Nanobody design against coenzyme PQQ synthesis protein D (PqqD)

The nanobody covers a patch of Albimonas PqqD where nonpolar helix surfaces meet a short strand and several acidic side chains. All structures and outcomes here come from a computational model and remain unverified by experiment.

Target sequence: MKSTDLLSRREGVLEARVSDDELVLLGPESEEYFGLDAIASDVWERLESPMTLGALIDALAADYDAPAERIEADLTPAIAALVEGGLLSRAAA

Starting nanobody: QVQLVESGGGLVQPGRSLRLSCAASGYTLALRSVAWYRQAPGKQRELVASIKLFGFADYADSVKGRFTISRDNGKNTVYLQMNSLKPEDTAVYYCNVRGTDYWGQGTQVTVSS

Computed backbone of the complex, before any changes:
Amino acid sequence: MKSTDLLSRREGVLEARVSDDELVLLGPESEEYFGLDAIASDVWERLESPMTLGALIDALAADYDAPAERIEADLTPAIAALVEGGLLSRAAA
Amino acid sequence: QVQLVESGGGLVQPGRSLRLSCAASGYTLALRSVAWYRQAPGKQRELVASIKLFGFADYADSVKGRFTISRDNGKNTVYLQMNSLKPEDTAVYYCNVRGTDYWGQGTQVTVSS
């Protein structure tokens, strides 16, 4: 996954806020729910409009007291899981 | 099918160290907070440490400065490094995906002379 990859939500994903600390997503073609904690939910909310991976990392680094390298290392497998689960689309730039 | 498998427990003398591992299959740990709990005989299960995305960790007061929680999302595994172990740390240690009923079977840690 490259910093220039464009990330966007798939059409038809259903959302349910279970608590302040949990968002649940259901993809349009999936029978399985994806549970996101508060930080993962913030990532999903930021993708209401499409963003490149690099822009997403930069935005998170501005808002979270964590090194950009840590954010990228943790974010990359989280994004990959959401793409494989049919919740996000990834397009190479 | 989700499985969490704890390992790394054992019998050790006070002052020694152990490193616990929690490996997940069927679930990607990167999406949620993961926690270590412990339960001693006759006591309620208590939160020991938790870790969120980007490395944010919280600890019970009784373990601060001695225990370190960490995550390797490439291995889908969470660790608990336990230093300066005390008899009071004796318990079965469980990992849990916070906000779910996904629990491991536990690993026994016994700290005794």

Numbering is sequential along each chain, not by an antibody scheme. Each round edits the incumbent, the best design so far. Edited residues are the binder's, and their contact partners are the target's. Binder positions 28 to 33 lie in CDR1, and 52 to 56 in CDR2.

Round 1 tries Leu53→Trp and Phe56→Tyr. Leu53 touches the target's Ile39, Ala40 and Asp74, while Phe56 rests on Ile39, Tyr64 and Ala66. The variant is inferior by the score. Trp53 reaches Val43, Leu75 and Ala78, and Tyr56 hydrogen-bonds to the Asp65 backbone, but binder Lys52 leaves Ile39 and Phe54 leaves Leu60. The added bulk may displace these neighbours.

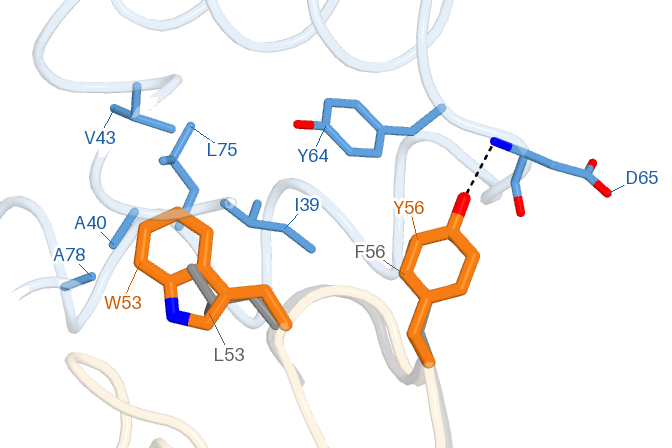
Leu53→Trp and Phe56→Tyr near Ile39, Val43 and Tyr64, with old side chains gray, new ones orange and target residues blue. These views use one predicted model apiece and draw its polar contacts as dashes; only those that persist from model to model count as bonds in the text.

Round 2 pairs Leu31→Glu with Phe56→Ser. Leu31 lies against the target's Phe34, Ala78 and Leu82, its backbone bonded to that of Asp37; Phe56 covers Ile39 and Tyr64. Predicted binding is greatly reduced. The model cannot place the binder reliably, plausibly because polar groups replace nonpolar ones in both loops.

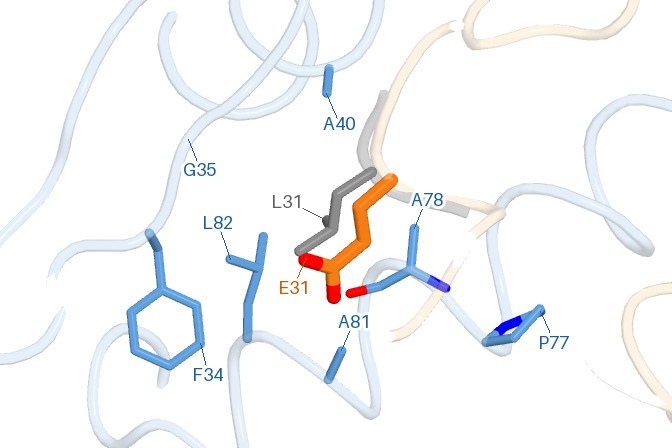
Leu31→Glu, overlaid on the earlier pose, near target Phe34, Ala78 and Leu82.

Round 3 makes Ser33→Asn and Gly55→Gln. Ser33 has a backbone hydrogen bond to the target's Asp37, and Gly55 only grazes Arg70 and Asp74. Predicted binding is improved, and both edits enter the incumbent. Gln55 leans on Arg70 and hydrogen-bonds to Asp74. Asn33 hardly meets Asp37, but the backbone of binder Leu53 now bonds to it. An amide probably suits the charged helix surface beside position 55, though neither edit is tested alone.

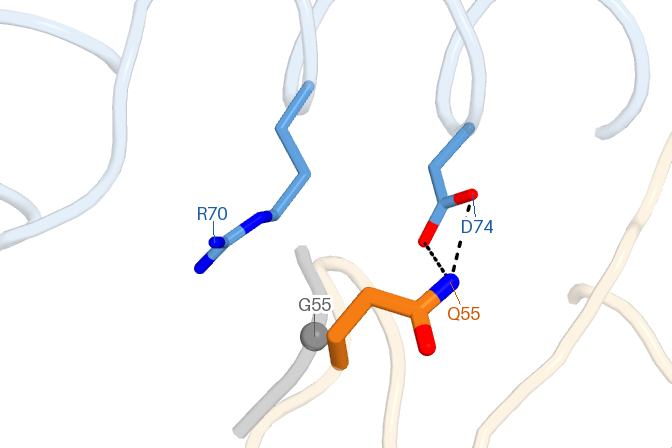
Gly55→Gln beside target Arg70 and Asp74.

In round 4, Asn33→Tyr replaces a residue that skims the target's Asp37, and Leu53→Ile one that packs against Ile39, Ala40 and Asp74. The pair is predicted to be very damaging. No dependable pose emerges to explain why.

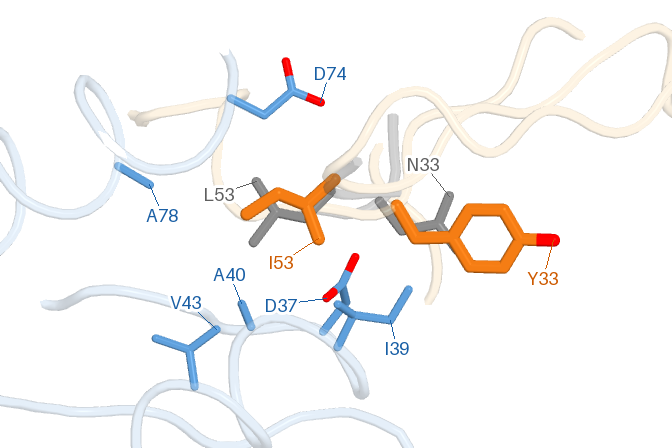
Leu53→Ile and Asn33→Tyr near target Asp37, Ile39 and Ala40.

Round 5 combines Leu53→Ser and Phe54→Met. Both old residues touch the target's Ile39, and Phe54 also reaches Leu60, Tyr64, Ile71 and Leu75. By the score, the result is far inferior. Its placement is uncertain; serine may leave too much nonpolar surface uncovered.

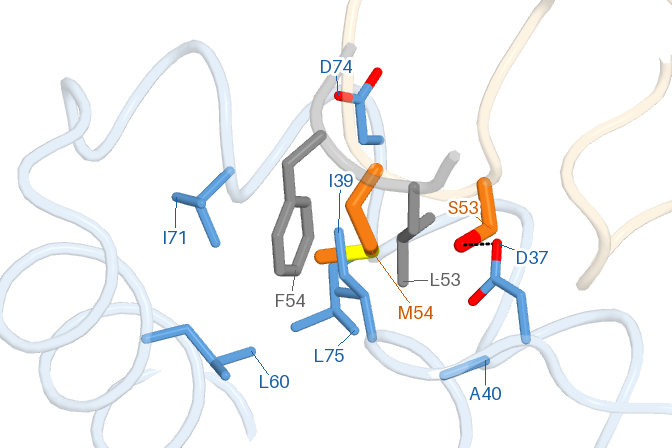
Phe54→Met and Leu53→Ser near target Ile39, Leu60 and Ile71.

Round 6 brings Ala30→Pro, Arg32→Lys and Phe54→Tyr. Ala30 touches the target's Ala78, Arg32 forms a salt bridge with Glu22, and Phe54 sits between Ile39 and Ile71. Predicted binding is sharply reduced. With no trustworthy pose, a constrained backbone, a shortened cation and a buried hydroxyl are all possible causes.

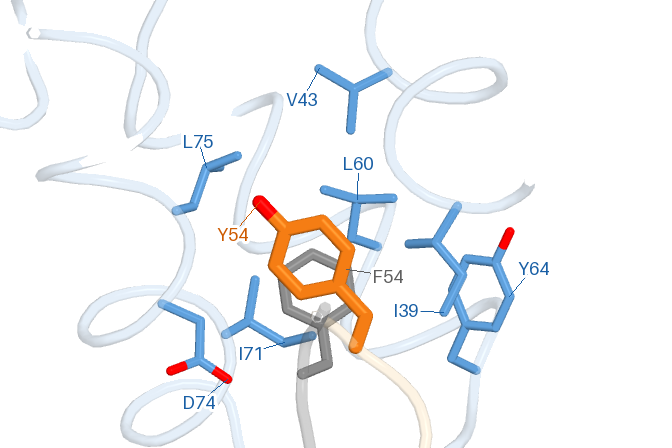
Phe54→Tyr among target Ile39, Leu60, Tyr64 and Ile71.

Round 7 tests Leu31→Ile and Arg32→Lys. Leu31 contacts the target's Ala40, Ala78 and Leu82; Arg32 pairs with Glu22 and lies along Gly35 and Leu36. These edits are predicted to be highly damaging. Ile31 adds Phe34 and Leu36 but loses the backbone bond to Asp37, and Lys32 retains only Gly35. The extra packing apparently cannot replace the polar links.

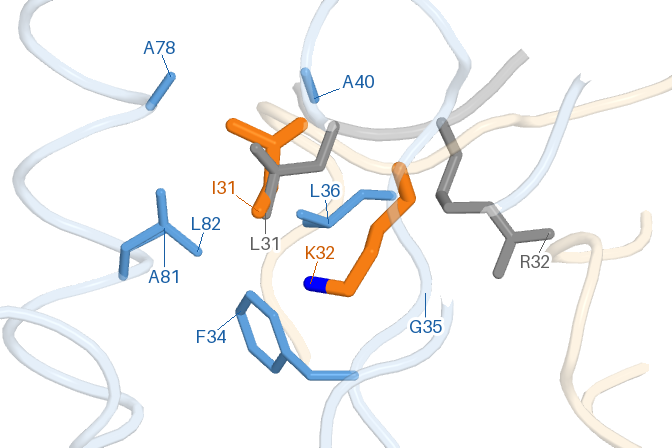
Leu31→Ile and Arg32→Lys near target Phe34, Gly35 and Leu36.

Round 8 introduces Lys52→Arg and Phe54→Leu. Lys52 touches the target's Asp37 and Ile39, while Phe54 extends past Ile71 to Leu60 and Leu75. The variant is superior by the score and becomes the incumbent. Arg52 forms a salt bridge with Asp21, to which binder Asn33 also hydrogen-bonds. Leu54 gives up Leu60 and Leu75 but keeps Ile39, Tyr64, Ile71 and the backbone bond to Asp74. The new polar contacts may help, and a ring at 54 appears dispensable.

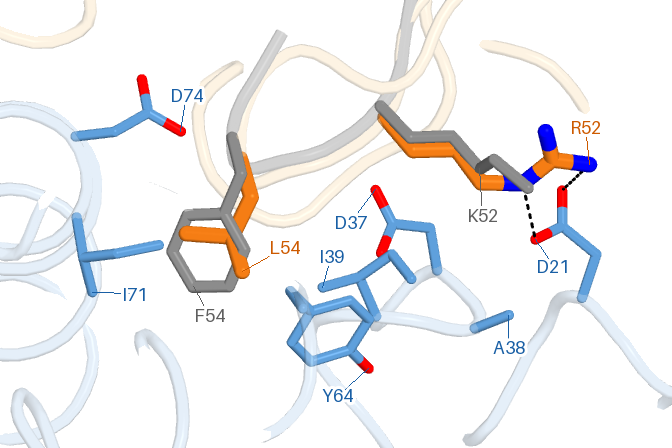
Phe54→Leu and Lys52→Arg near target Asp21, Ile39 and Ile71.

Round 9 applies Thr28→Ile, Ala30→Val and Leu53→Met. Thr28 touches the target's Ala81, Ala30 touches Ala78, and Leu53 meets Ile39, Ala40 and Ala78. The set is predicted to be advantageous and is carried forward. Ile28 stays on Ala81, Val30 adds Asp74, and Met53 extends to Val43, Asp74 and Leu75, although Arg52 loses its bridge to Asp21. Slender, flexible methionine may fill the space between the helices without crowding it, but the credit is shared.

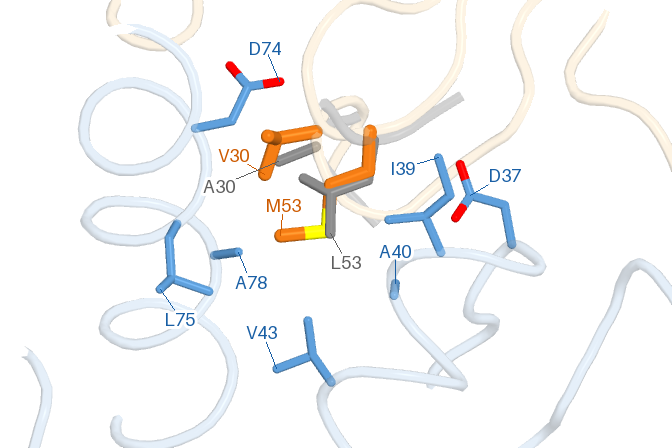
Leu53→Met and Ala30→Val near target Val43, Asp74, Leu75 and Ala78.

Round 10 tries Val30→Leu and Leu54→Pro. Val30 rests on the target's Asp74 and Ala78, and the Leu54 backbone bonds to Arg70 and Asp74. Predicted binding is much reduced. The pose is unresolved, but proline lacks a backbone NH and could disrupt that bonding.

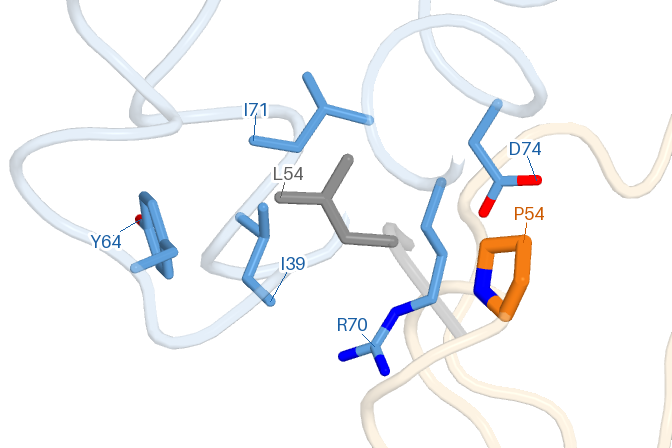
Leu54→Pro, overlaid on the earlier pose, near target Ile39, Arg70 and Asp74.

Round 11 makes Leu31→Trp, Arg32→Phe and Phe56→Leu. The old residues contact the target's Ala78 and Leu82, Glu22 and Gly35, and Ile39, Tyr64 and Asp65, respectively. This design is far inferior by the score. The model finds no convincing arrangement; phenylalanine cannot form the salt bridge, and tryptophan may be too large.

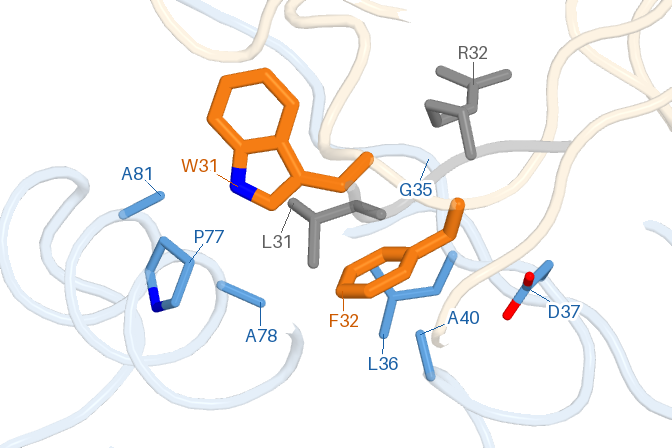
Leu31→Trp and Arg32→Phe near target Gly35, Asp37 and Ala78.

Round 12 couples Val30→Arg with Met53→Tyr. Both old side chains touch the target's Asp74 and Ala78, with Met53 continuing to Val43. The model predicts severe damage and offers no reliable pose. These larger, more polar residues may not fit against the helix.

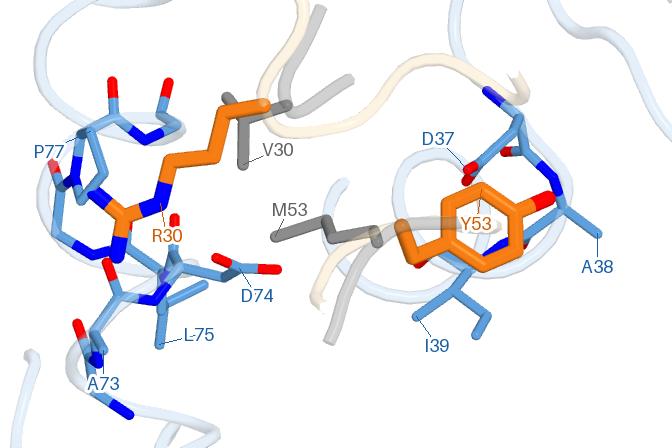
Met53→Tyr and Val30→Arg, overlaid on the earlier pose, near target Ile39, Asp74 and Ala78.

In round 13, Leu31→Phe alters the contact with the target's Ala78 and Leu82, and Arg52→His the contact with Asp37. Predicted binding is strongly reduced. Phe31 adds Phe34, Leu36, Ala40 and Ala81, and His52 adds Ile39, yet binder Ile28 leaves Ala81 while Val30 and Met53 leave Asp74. The ring may push its neighbours off the helix.

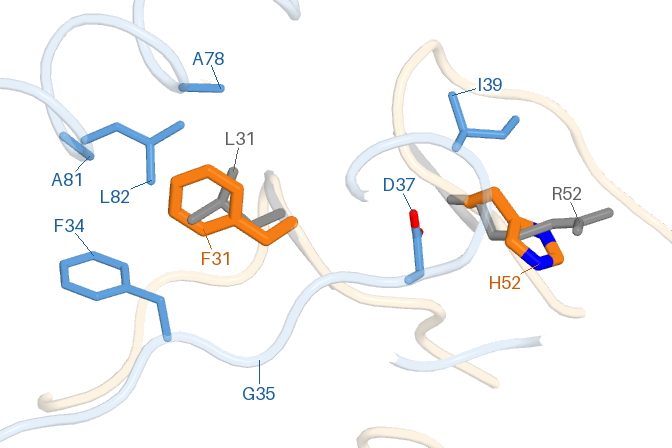
Leu31→Phe and Arg52→His near target Phe34, Asp37 and Leu82.

Round 14 tests Leu31→Gly and Arg52→Lys, again where the binder meets the target's Ala78, Leu82 and Asp37. The pair is predicted to be very damaging. Lys52 still touches Asp37 and Gly31 keeps its backbone bond, but the packing at 31 vanishes and binder Arg32 loses Glu22. The leucine may help hold CDR1 in position.

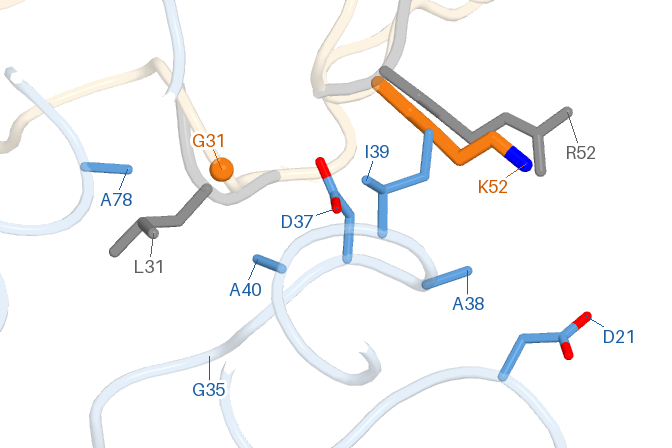
Leu31→Gly and Arg52→Lys near target Asp37, Ala40 and Ala78.

Round 15 combines Leu31→Ser, at the target's Ala78 and Leu82, with Phe56→Ile, at Ile39, Tyr64 and Asp65. The score marks it far inferior. Ser31 keeps only its backbone bond and Ile56 only Ile39. Binder Arg52 regains the Asp21 salt bridge, which seems poor compensation for the lost packing.

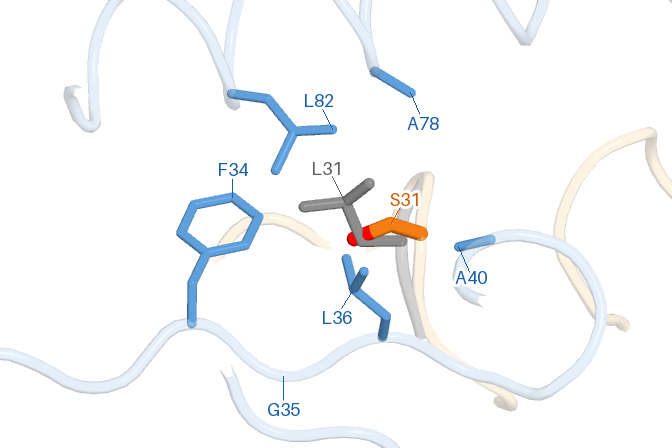
Leu31→Ser near target Phe34, Ala78 and Leu82.

Round 16 brings Met53→Leu, Phe56→Lys and, in CDR3, Gly99→Leu. Met53 reaches the target's Val43 and Leu75, Phe56 covers Ile39 and Tyr64, and Gly99 brushes Glu22. Predicted binding is heavily reduced. Leu99 finds Asp21, but Leu53 falls short of Val43 and Leu75, and Lys56 makes no lasting contact. Thinner nonpolar coverage is a likely cause.

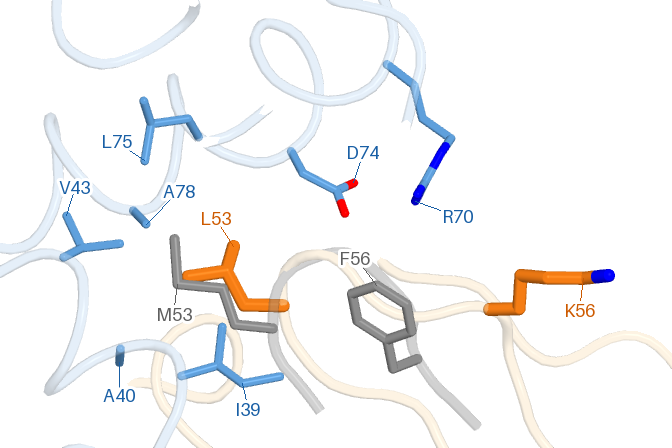
Met53→Leu and Phe56→Lys near target Ile39, Val43 and Leu75.

Round 17 applies Val30→Ile, Leu31→Val and Arg32→Leu. Val30 touches the target's Asp74 and Ala78, Leu31 reaches Leu82, and Arg32 holds Glu22 and the Gly35 backbone. The trio is predicted to be highly damaging. Ile30 gains Pro77, but Val31 exchanges Leu82 for Leu36, and Leu32 scarcely touches the target. Losing arginine's polar links probably contributes.

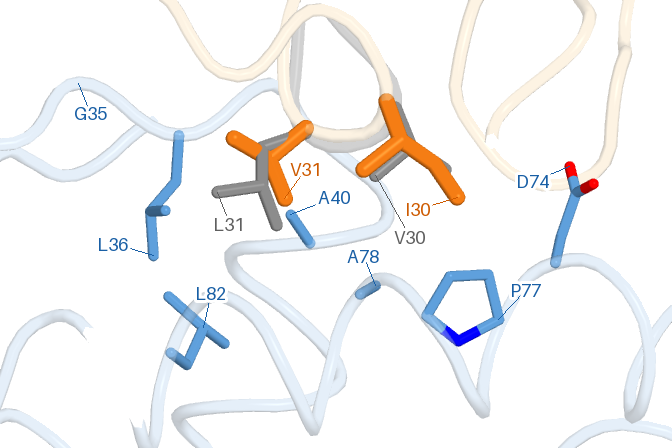
Leu31→Val and Val30→Ile near target Leu36, Pro77 and Ala78.

Round 18 pairs Leu31→Ile with Phe56→Leu, whose predecessors reach the target's Ala78 and Leu82, and Ile39, Tyr64 and Asp65. The variant is inferior by the score. Ile31 trades Leu82 for Ala40 while keeping its backbone bond, and Leu56 loses Asp65. The setback is smaller than in round 7, perhaps because Arg32 remains, though the incumbents differ.

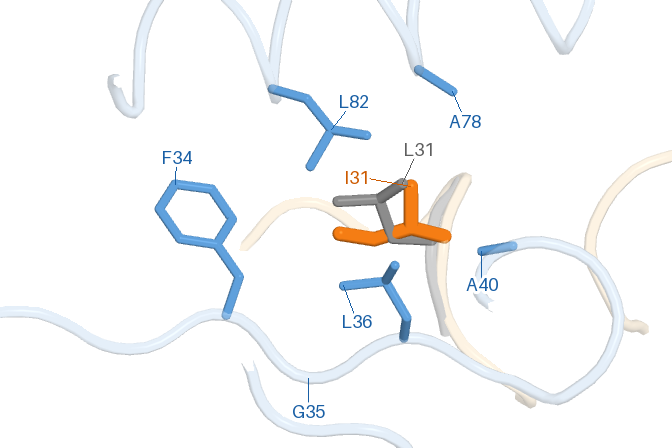
Leu31→Ile near target Ala40, Ala78 and Leu82.

Round 19 makes Arg52→Ser and Met53→Leu. Arg52 lies on the target's Asp37, and Met53 spans Ile39 to Leu75. Predicted binding is greatly reduced. Ser52 makes only glancing contact, and Leu53 again misses Val43 and Leu75. Both side chains may be too short.

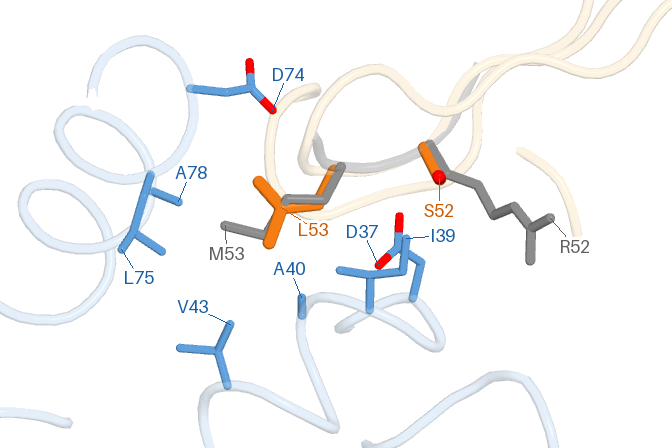
Met53→Leu and Arg52→Ser near target Asp37, Val43 and Leu75.

The best design is the round 9 incumbent, carrying Thr28→Ile, Ala30→Val, Ser33→Asn, Lys52→Arg, Leu53→Met, Phe54→Leu and Gly55→Gln. It is far superior to the start by the score, and its interface is modelled with confidence.

Final nanobody: QVQLVESGGGLVQPGRSLRLSCAASGYILVLRNVAWYRQAPGKQRELVASIRMLQFADYADSVKGRFTISRDNGKNTVYLQMNSLKPEDTAVYYCNVRGTDYWGQGTQVTVSS

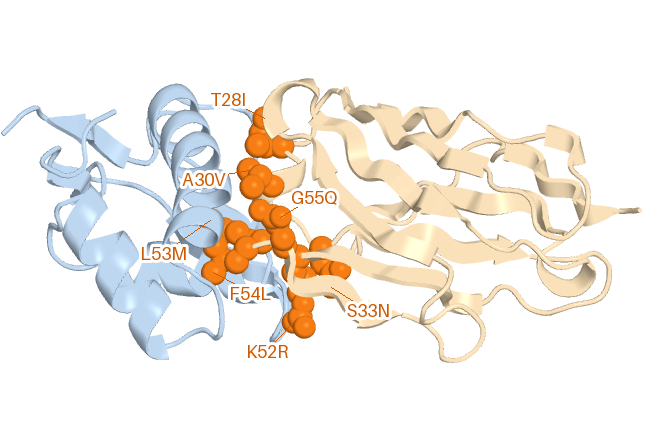
The final complex, with the target pale blue, the binder pale orange and side chains that differ from the start as orange spheres.

Because edits always come in groups, preferences at single positions are inferences. In CDR1, the predictions favor Leu31 against the target's Ala78 and Leu82, with its backbone bonded to Asp37, and Arg32 paired with Glu22. Every variant replacing either fares worse. Modest nonpolar residues at binder positions 28 and 30 suit the target's Ala81 and Ala78.

In CDR2, the predictions favor Met53 reaching the target's Val43 and Leu75, with Leu54 and Phe56 covering Ile39 and Tyr64. Around this nonpolar core, they favor Arg52 beside Asp37 and Gln55 beside Arg70 and Asp74. Binder framework residues Arg71 and Asn73 add a salt bridge and a hydrogen bond to the target's Asp74. The predictions argue against large rings or small polar residues at binder positions 31 and 53, proline at 30 or 54, polar replacements for Phe56, and extra contacts gained at the expense of neighbouring ones.